Researcher: The site on this bacterial DUF1905 domain-containing protein mixes aromatic side chains with charged loops. How does a minibinder cover the greasy rings while accommodating the charges beside them?

The target sequence is: MTFTFDARLWRWREGSWFFVTLPHDVSDEIDDATAGMTGGFGAVKVAVRVGATEWSTSIFPSKEEKSFVLPVKKAVRSAEDLHEGSTTTFQLTLV

The starting binder is: DEPISVYVVEDEDEDTRQALAFISYKGKKWVFNLVLKDGKRYAKVYPGPSLGLNSPEAEAKAKEREISEDPNMSVEEEVAIAVAIAKELA

Structure prediction before any mutation:
């Protein structure tokens, strides 16, 4: 099951962690598809593609964002020239 | 003992290894930012899951704690200490 969406990269605080927030409709579909099958924190394992770069990670529910958030590691940001505020297209596949 | 949920995201750059540990215990949640600072391992502990907010209130509530003088402590060991801290705080 693969989802395609545009999202904007935001920086968590003054640190070097970067995230995107999944659109609410995508997040709701993932909740429905993974109900009762998530880890104890609600984390969902995913494979992600941006441009030519693919990697594996997990998405996490956030009450403040009312959606899942996806961490975007430095190797991906460097390979795809992503910075705070960048908007790009993500392909996310449930694992 | 009550169940504990832990999830860890690692990110390595040229100069440092960092990790986020999401911990849930007794209905409470924390985010631990596990970093190398001045040759030592630290945890910055945020009560409640507040991702996506650059909030002065959240930052003021965050507490930083040295967890090891060994800069080469493994992520697994850092997470074990973070779990112990969460159990203490709960």
């Amino acid at each position: 099951m693969t989802f395609t969406f545009d999202a904007r990269l935001w920086r968590w605080r003054e640190g070097s962690w970067f995230f995107v927030t999944l659109p609410h409709d995508v997040s709701d579909e993932i909740d429905d598809a993974t109900a009762g099958m998530t880890g104890g924190f609600g984390a969902v394992k995913v494979a992600v593609r941006v441009g030519a770069t693919e990697w594996s990670t997990s998405i996490f529910p956030s009450k403040e964002e009312k959606s899942f958030v996806l961490p975007v590691k430095k190797a991906v940001r460097s390979a795809e020239d992503l910075h705070e505020g960048s908007t790009t297209t993500f392909q996310l596949t449930l694992v | 003992d009550e169940p504990i949920s832990v999830y860890v995201v690692e990110d390595e750059d040229e100069d440092t290894r960092q990790a986020l540990a999401f911990i849930s215990y007794k209905g409470k949640k924390w985010v631990f930012n596990l970093v190398l600072k001045d040759g030592k391992r630290y945890a910055k502990v945020y009560p409640g899951p507040s991702l996506g907010l650059n909030s002065p209130e959240a930052e003021a509530k965050a507490k930083e704690r040295e967890i090891s003088e060994d800069p080469n402590m493994s992520v697994e060991e850092e997470v074990a200490i973070a779990v112990a801290i969460a159990k203490e705080l709960a």

Modeller: It sets a sheet and a loop against them. All structures and shifts in binding here are computed, not measured.

Researcher: Binder A19, on the second strand, only grazes target W17. How would binding shift with A19->I?

Modeller: It would probably not shift. Isoleucine also just grazes W17, so the added bulk seems to find little to cover. We keep the starting sequence as the working design.

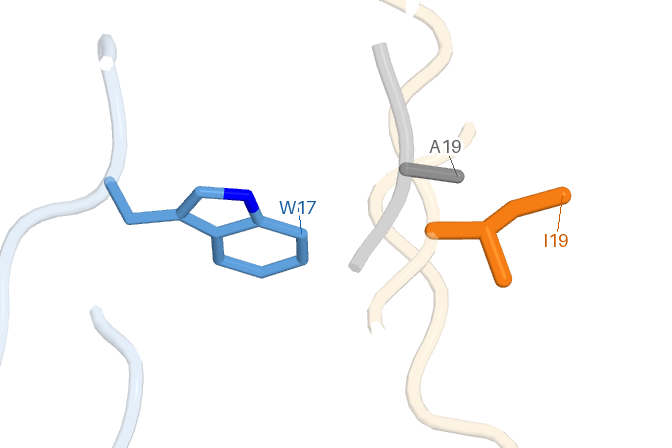
A19->I near target W17, with the old side chain gray, the new one orange and target residues blue. These views use one predicted model apiece and draw its polar contacts as dashes; the text follows the consensus of the predictions, so the two can differ.

Researcher: Binder S50, in the loop, brushes target E64. Any binding benefit from S50->N?

Modeller: No predicted benefit, no harm. Asparagine only skims target K63 and E64, apparently trading one marginal polar contact for another. Serine stays.

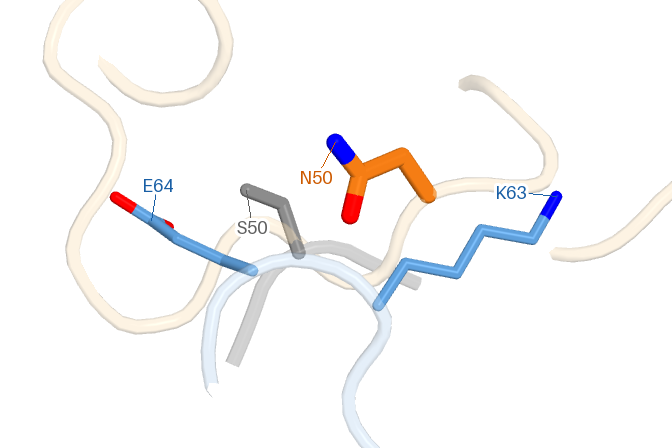
S50->N near target K63 and E64, with the old binder laid onto the new pose.

Researcher: Say we engineer D11->I + F22->Y + L51->S. Binder D11 meets target W17 and K73 and hydrogen-bonds to the K74 backbone. F22 rests against target F41 and F60, and L51 against W12, F19 and V69. Gain, loss or no real change?

Modeller: A large predicted loss, so we drop it. The complex is too uncertain to read contacts from. Isoleucine cannot make aspartate's side-chain hydrogen bond, and serine offers little to a greasy patch, but neither change is isolated.

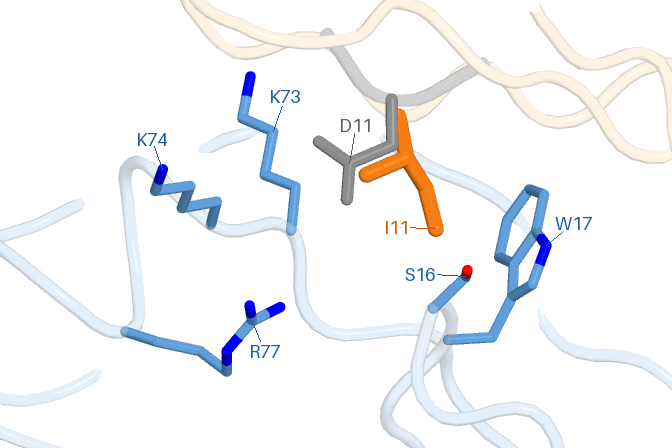
D11->I with target S16, W17, K73, K74 and R77.

Researcher: Binder E10, on the first strand, grazes target W17, while F22 and L51 hold those hydrophobic contacts. With E10->Y + F22->V + L51->Y, is binding tightened or loosened?

Modeller: Loosened, by the look of the prediction, and no reliable placement emerges. Valine may cover the target's phenylalanines poorly, or tyrosine may crowd the leucine's niche. We carry none of these forward.

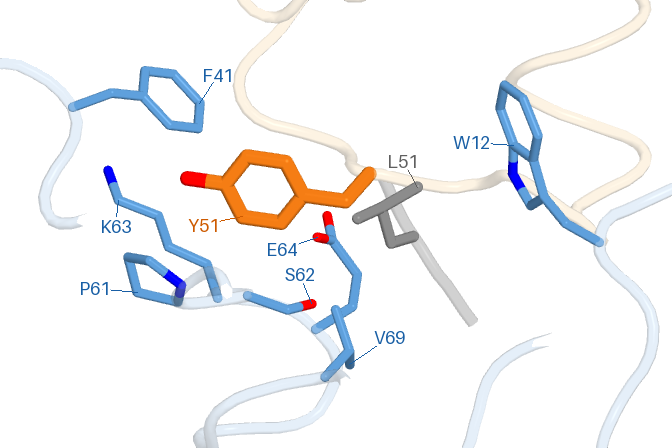
L51->Y laid onto the earlier pose, among target W12, F41, P61, S62, K63, E64 and V69.

Researcher: Binder S50 brushes target E64, and E59, on the first helix, forms a salt bridge with target R13. Does S50->R + E59->W improve binding?

Modeller: No, it's predicted to be roughly neutral, and we leave it. Arginine merely skims target P61, while tryptophan lies against W12, R13 and E14. That surface may offset the lost bridge and binder N54's lost hydrogen bonds.

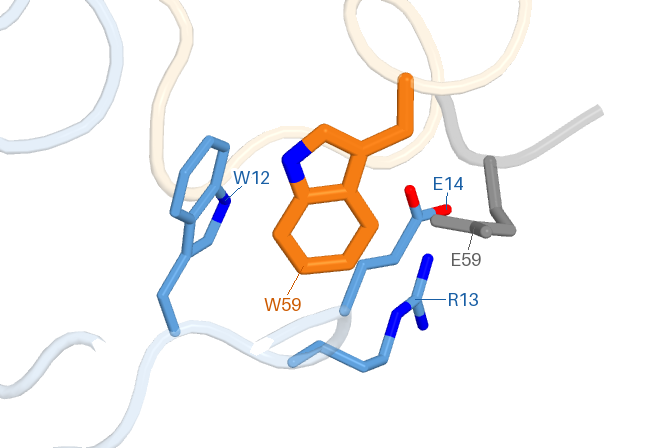
E59->W with target W12, R13 and E14.

Researcher: Binder E10 has only its glancing contact with target W17. Is E10->R likely to be harmful?

Modeller: No, likely neutral. Arginine is just as peripheral, which probably explains why reversing the charge matters so little. Glutamate stays.

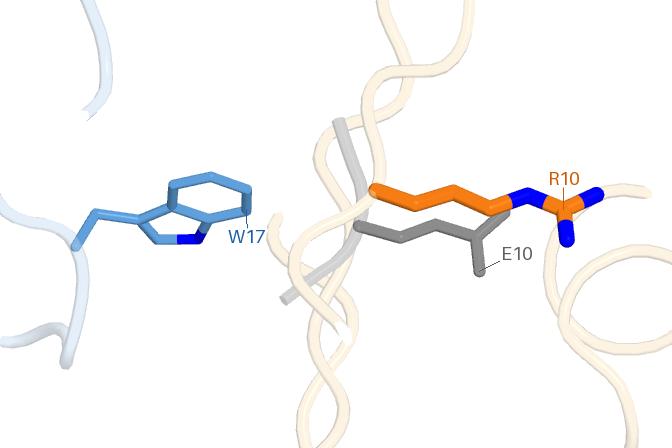
E10->R near target W17.

Researcher: Binder L20 sits among target W12, W17 and F19. I23 grazes target F41, and N54 hydrogen-bonds to the target backbone at R11 and R13. How would binding shift with L20->S + I23->D + N54->Q?

Modeller: It would likely weaken sharply, with no trustworthy arrangement to inspect. Serine could leave the aromatic cluster unfilled, aspartate could destabilize the strand, and glutamine could overreach. We discard the set without knowing which matters.

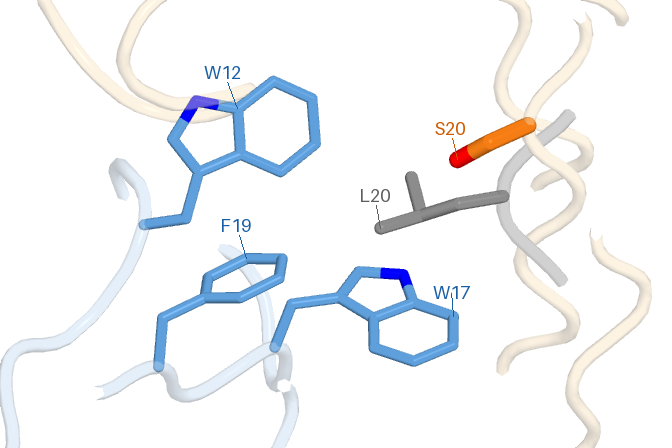
L20->S laid onto the earlier pose, with target W12, W17 and F19.

Researcher: Binder F22 touches target F41 and F60. Any benefit from F22->Y alone?

Modeller: Neither benefit nor harm is predicted. Tyrosine keeps F60 but loses F41, while binder K29 gains a hydrogen bond to the target G40 backbone. This suggests tyrosine alone doesn't explain the earlier large loss. We retain phenylalanine.

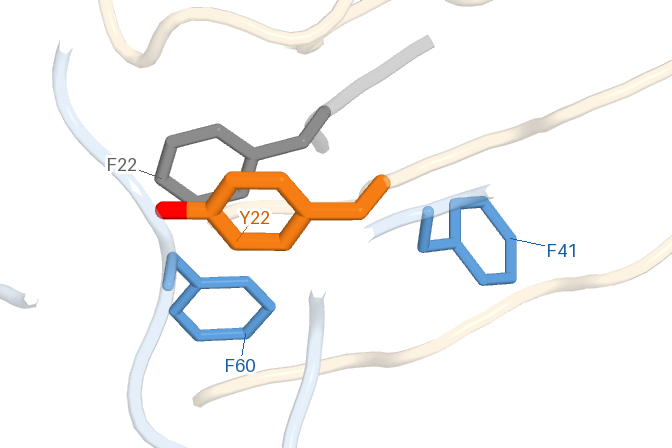
F22->Y with target F41 and F60.

Researcher: Binder P49, in the loop, has no steady target contact. Say we put in P49->V: gain, loss or no real change?

Modeller: A predicted gain, and this becomes the working design. Valine only brushes target F41 and E64, but binder S50 now hydrogen-bonds to target R13, and L51 trades F19 for F60. Removing proline's constraint may let the loop settle differently.

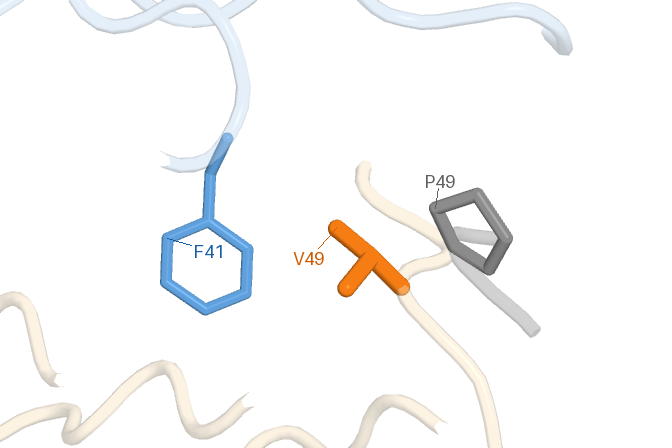
P49->V near target F41.

Researcher: Binder S50 now hydrogen-bonds to target W12, R13 and E64, and N54 to the R13 backbone. With S50->D + N54->V, is binding tightened or loosened?

Modeller: Loosened, in the model, so both stay as they were. Aspartate bonds to target S62 and the K63 and E64 backbone, but abandons W12 and R13 and brings negative charge near E64. Valine touches R13 without a hydrogen bond. Either change could be costly.

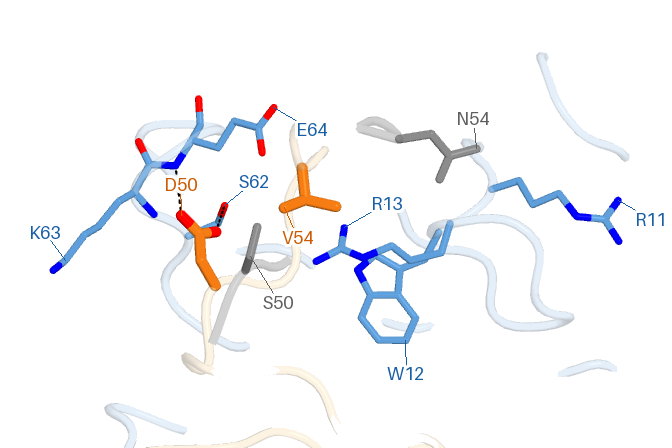
S50->D + N54->V with target R11, W12, R13, S62, K63 and E64.

Researcher: Binder E59 currently hydrogen-bonds to the backbone of target E14, close to its like charge. Does E59->R improve binding?

Modeller: No, it makes predicted binding worse, and we keep glutamate. Arginine forms a salt bridge with E14 but approaches positive target R13, and binder Y46 loses contact with R13. With opposite charges adjacent, the reversal may simply move the repulsion.

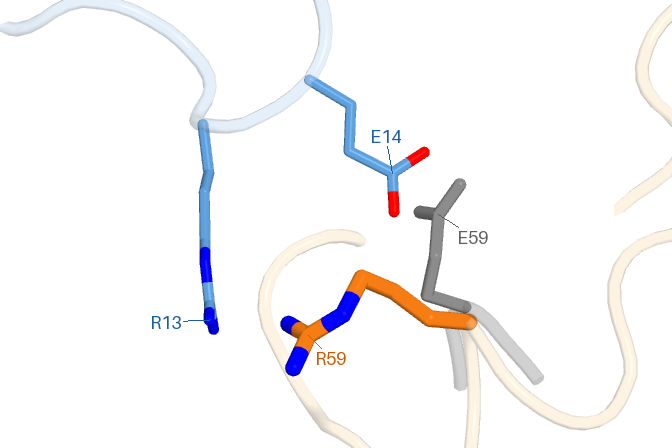
E59->R with target R13 and E14, the old binder laid onto the new pose.

Researcher: Binder P3 makes no steady contact. Loop residue L53 touches target W10 and bonds through its backbone to R13, which S55 grazes. Is P3->S + L53->E + S55->D likely to be harmful?

Modeller: No, likely beneficial, and the working design takes all three. Binder E53 keeps W10, forms a salt bridge with target R8 and makes a backbone hydrogen bond to E65. S3 stays off the interface. Yet E53 and D55 sit near like charges, target E65 and E64 respectively, so the source of the gain is unclear.

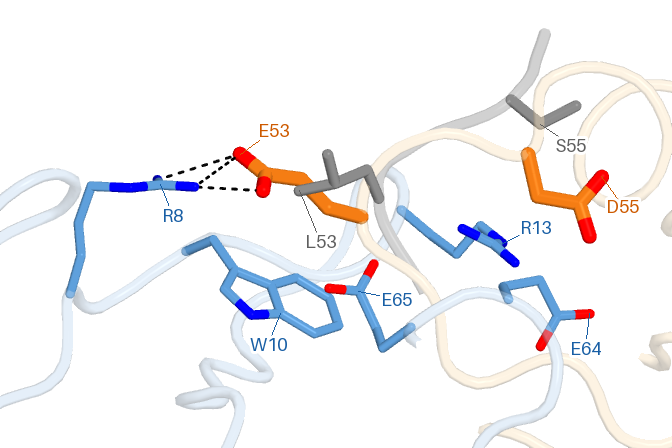
L53->E + S55->D with target R8, W10, R13, E64 and E65.

Researcher: Binder V31, on the third strand, grazes target W12, and S50 bonds to W12, R13 and E64. How would binding shift with V31->G + S50->F?

Modeller: It would likely weaken, so we pass. Glycine makes no steady contact and may loosen the sheet. Phenylalanine keeps the backbone bonds and touches E64, but loses serine's side-chain hydrogen bonds. Either could account for the result.

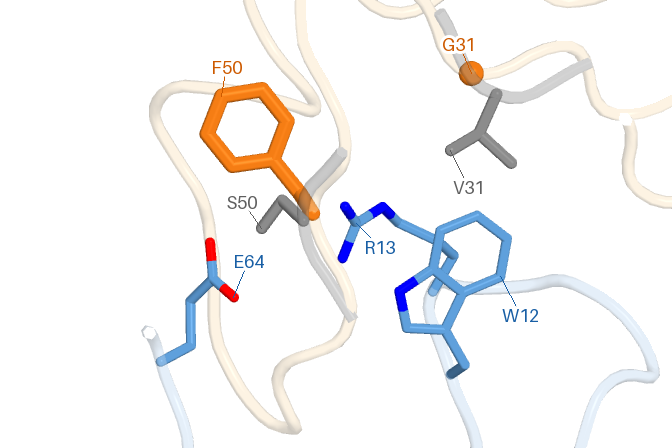
V31->G + S50->F with target W12, R13 and E64.

Researcher: Binder V9 lies against target W17 and F60, and F22 against F41 and F60. Any benefit from V9->L + F22->Y?

Modeller: None. It's a predicted liability, and we drop it. Leucine adds target P71, tyrosine again loses F41, and binder D13 loses its salt bridge to target K74. Tyrosine's earlier neutrality casts suspicion on leucine's fit, though that result came from a different background.

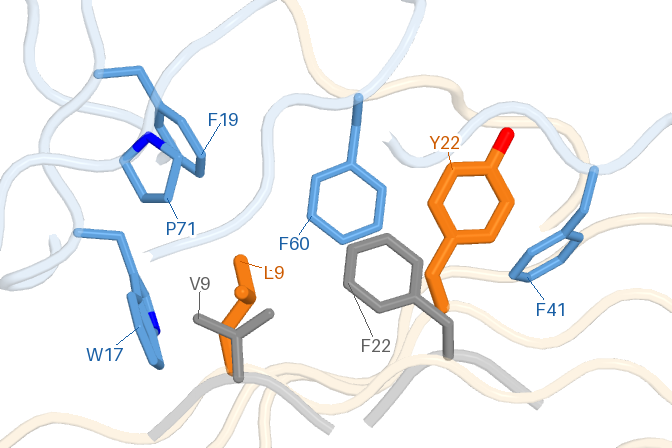
V9->L + F22->Y with target W17, F19, F41, F60 and P71.

Researcher: Binder E53 bridges to target R8, touches W10 and sits near E65. Say we make E53->I: gain, loss or no real change?

Modeller: No real change is expected, so glutamate stays. Isoleucine keeps W10 and the backbone bond to E65, shedding both the bridge and the repulsion. Those may roughly cancel, and the bridge looks dispensable.

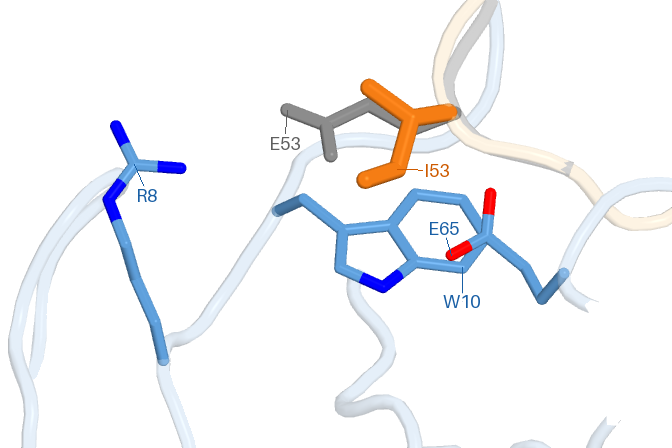
E53->I with target R8, W10 and E65.

Researcher: Binder Y7 covers target F41, A43, S58 and F60, hydrogen-bonding to S58. V49 brushes target F41 and E64. With Y7->D + V49->P, is binding tightened or loosened?

Modeller: Tightened, by the look of the model, and this becomes the working design. Aspartate keeps only F60, while the restored proline now rests against F41. Binder V9 reaches target P71, and D13 swaps target K74 for S16. The contacts don't readily explain the gain, and neither change is isolated. Proline's value may depend on its surroundings.

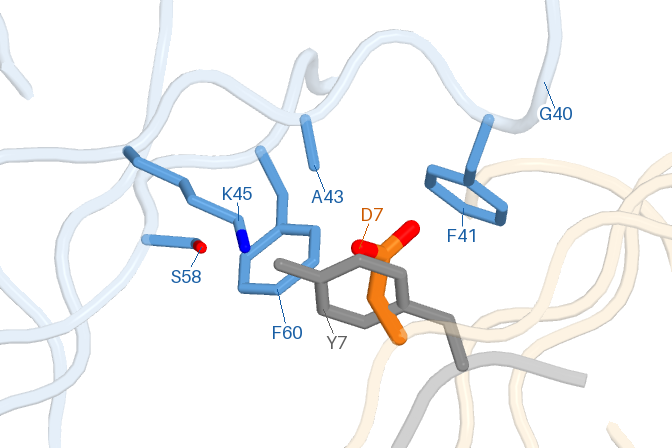
Y7->D with target G40, F41, A43, K45, S58 and F60.

Researcher: Binder A58, on the first helix, just brushes target R13. Does A58->L improve binding?

Modeller: No, predicted binding worsens, so alanine stays. Leucine reaches target W12, but binder Y46 loses R13. The extra bulk may disturb how that target loop is seated.

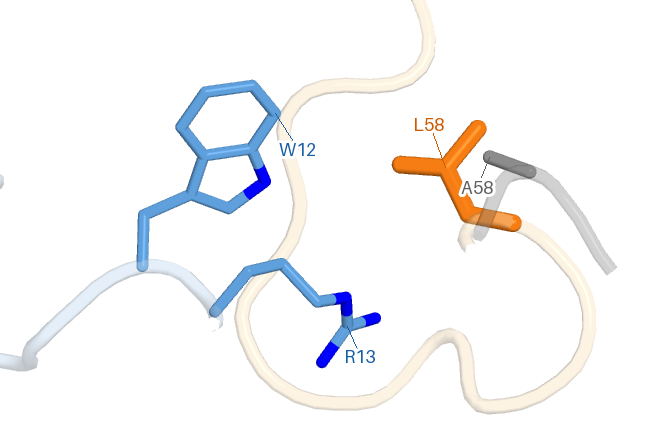
A58->L with target W12 and R13.

Researcher: Which design comes out best overall?

Modeller: The one carrying P3->S + Y7->D + L53->E + S55->D, with proline back at 49. Its predicted binding is far better than the start's, and its interface is modelled with confidence.

Its sequence is: DESISVDVVEDEDEDTRQALAFISYKGKKWVFNLVLKDGKRYAKVYPGPSLGENDPEAEAKAKEREISEDPNMSVEEEVAIAVAIAKELA

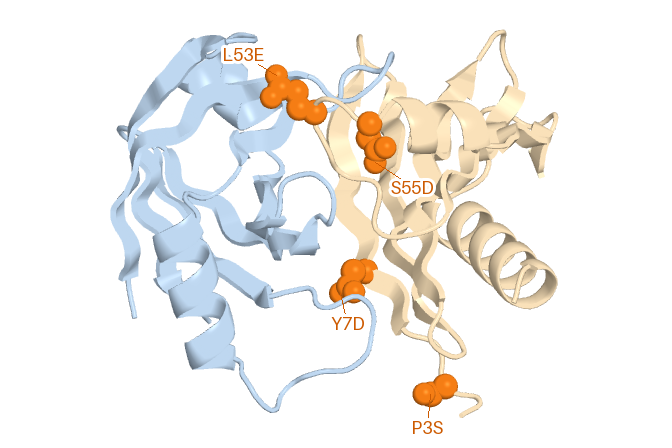
The final complex, with the target pale blue, the binder pale orange and side chains that differ from the start as orange spheres.

Researcher: So what does this target want from a binder?

Modeller: The predictions favor hydrophobic cover for its aromatics. Binder V9 meets target W17 and F60, L20 meets W12, W17 and F19, F22 meets F41 and F60, and L51 meets W12, F19 and V69. Around them, binder D11 engages target K74 and R77, N33 hydrogen-bonds to target W17, and Y46 lies against W12 and R13.

They favor keeping moderate-sized aliphatics at binder 9, 20 and 51, an aromatic at 22, an acid at 11 and a small polar residue at 50, though that evidence comes largely from combined changes. Position 53 accepts glutamate or isoleucine against target W10, and position 7 need not be aromatic.

They disfavor leucine at binder 58, arginine at 59 beside target R13, and combinations that strip the hydrophobic core. A new salt bridge or extra contact is not enough by itself to improve predicted binding.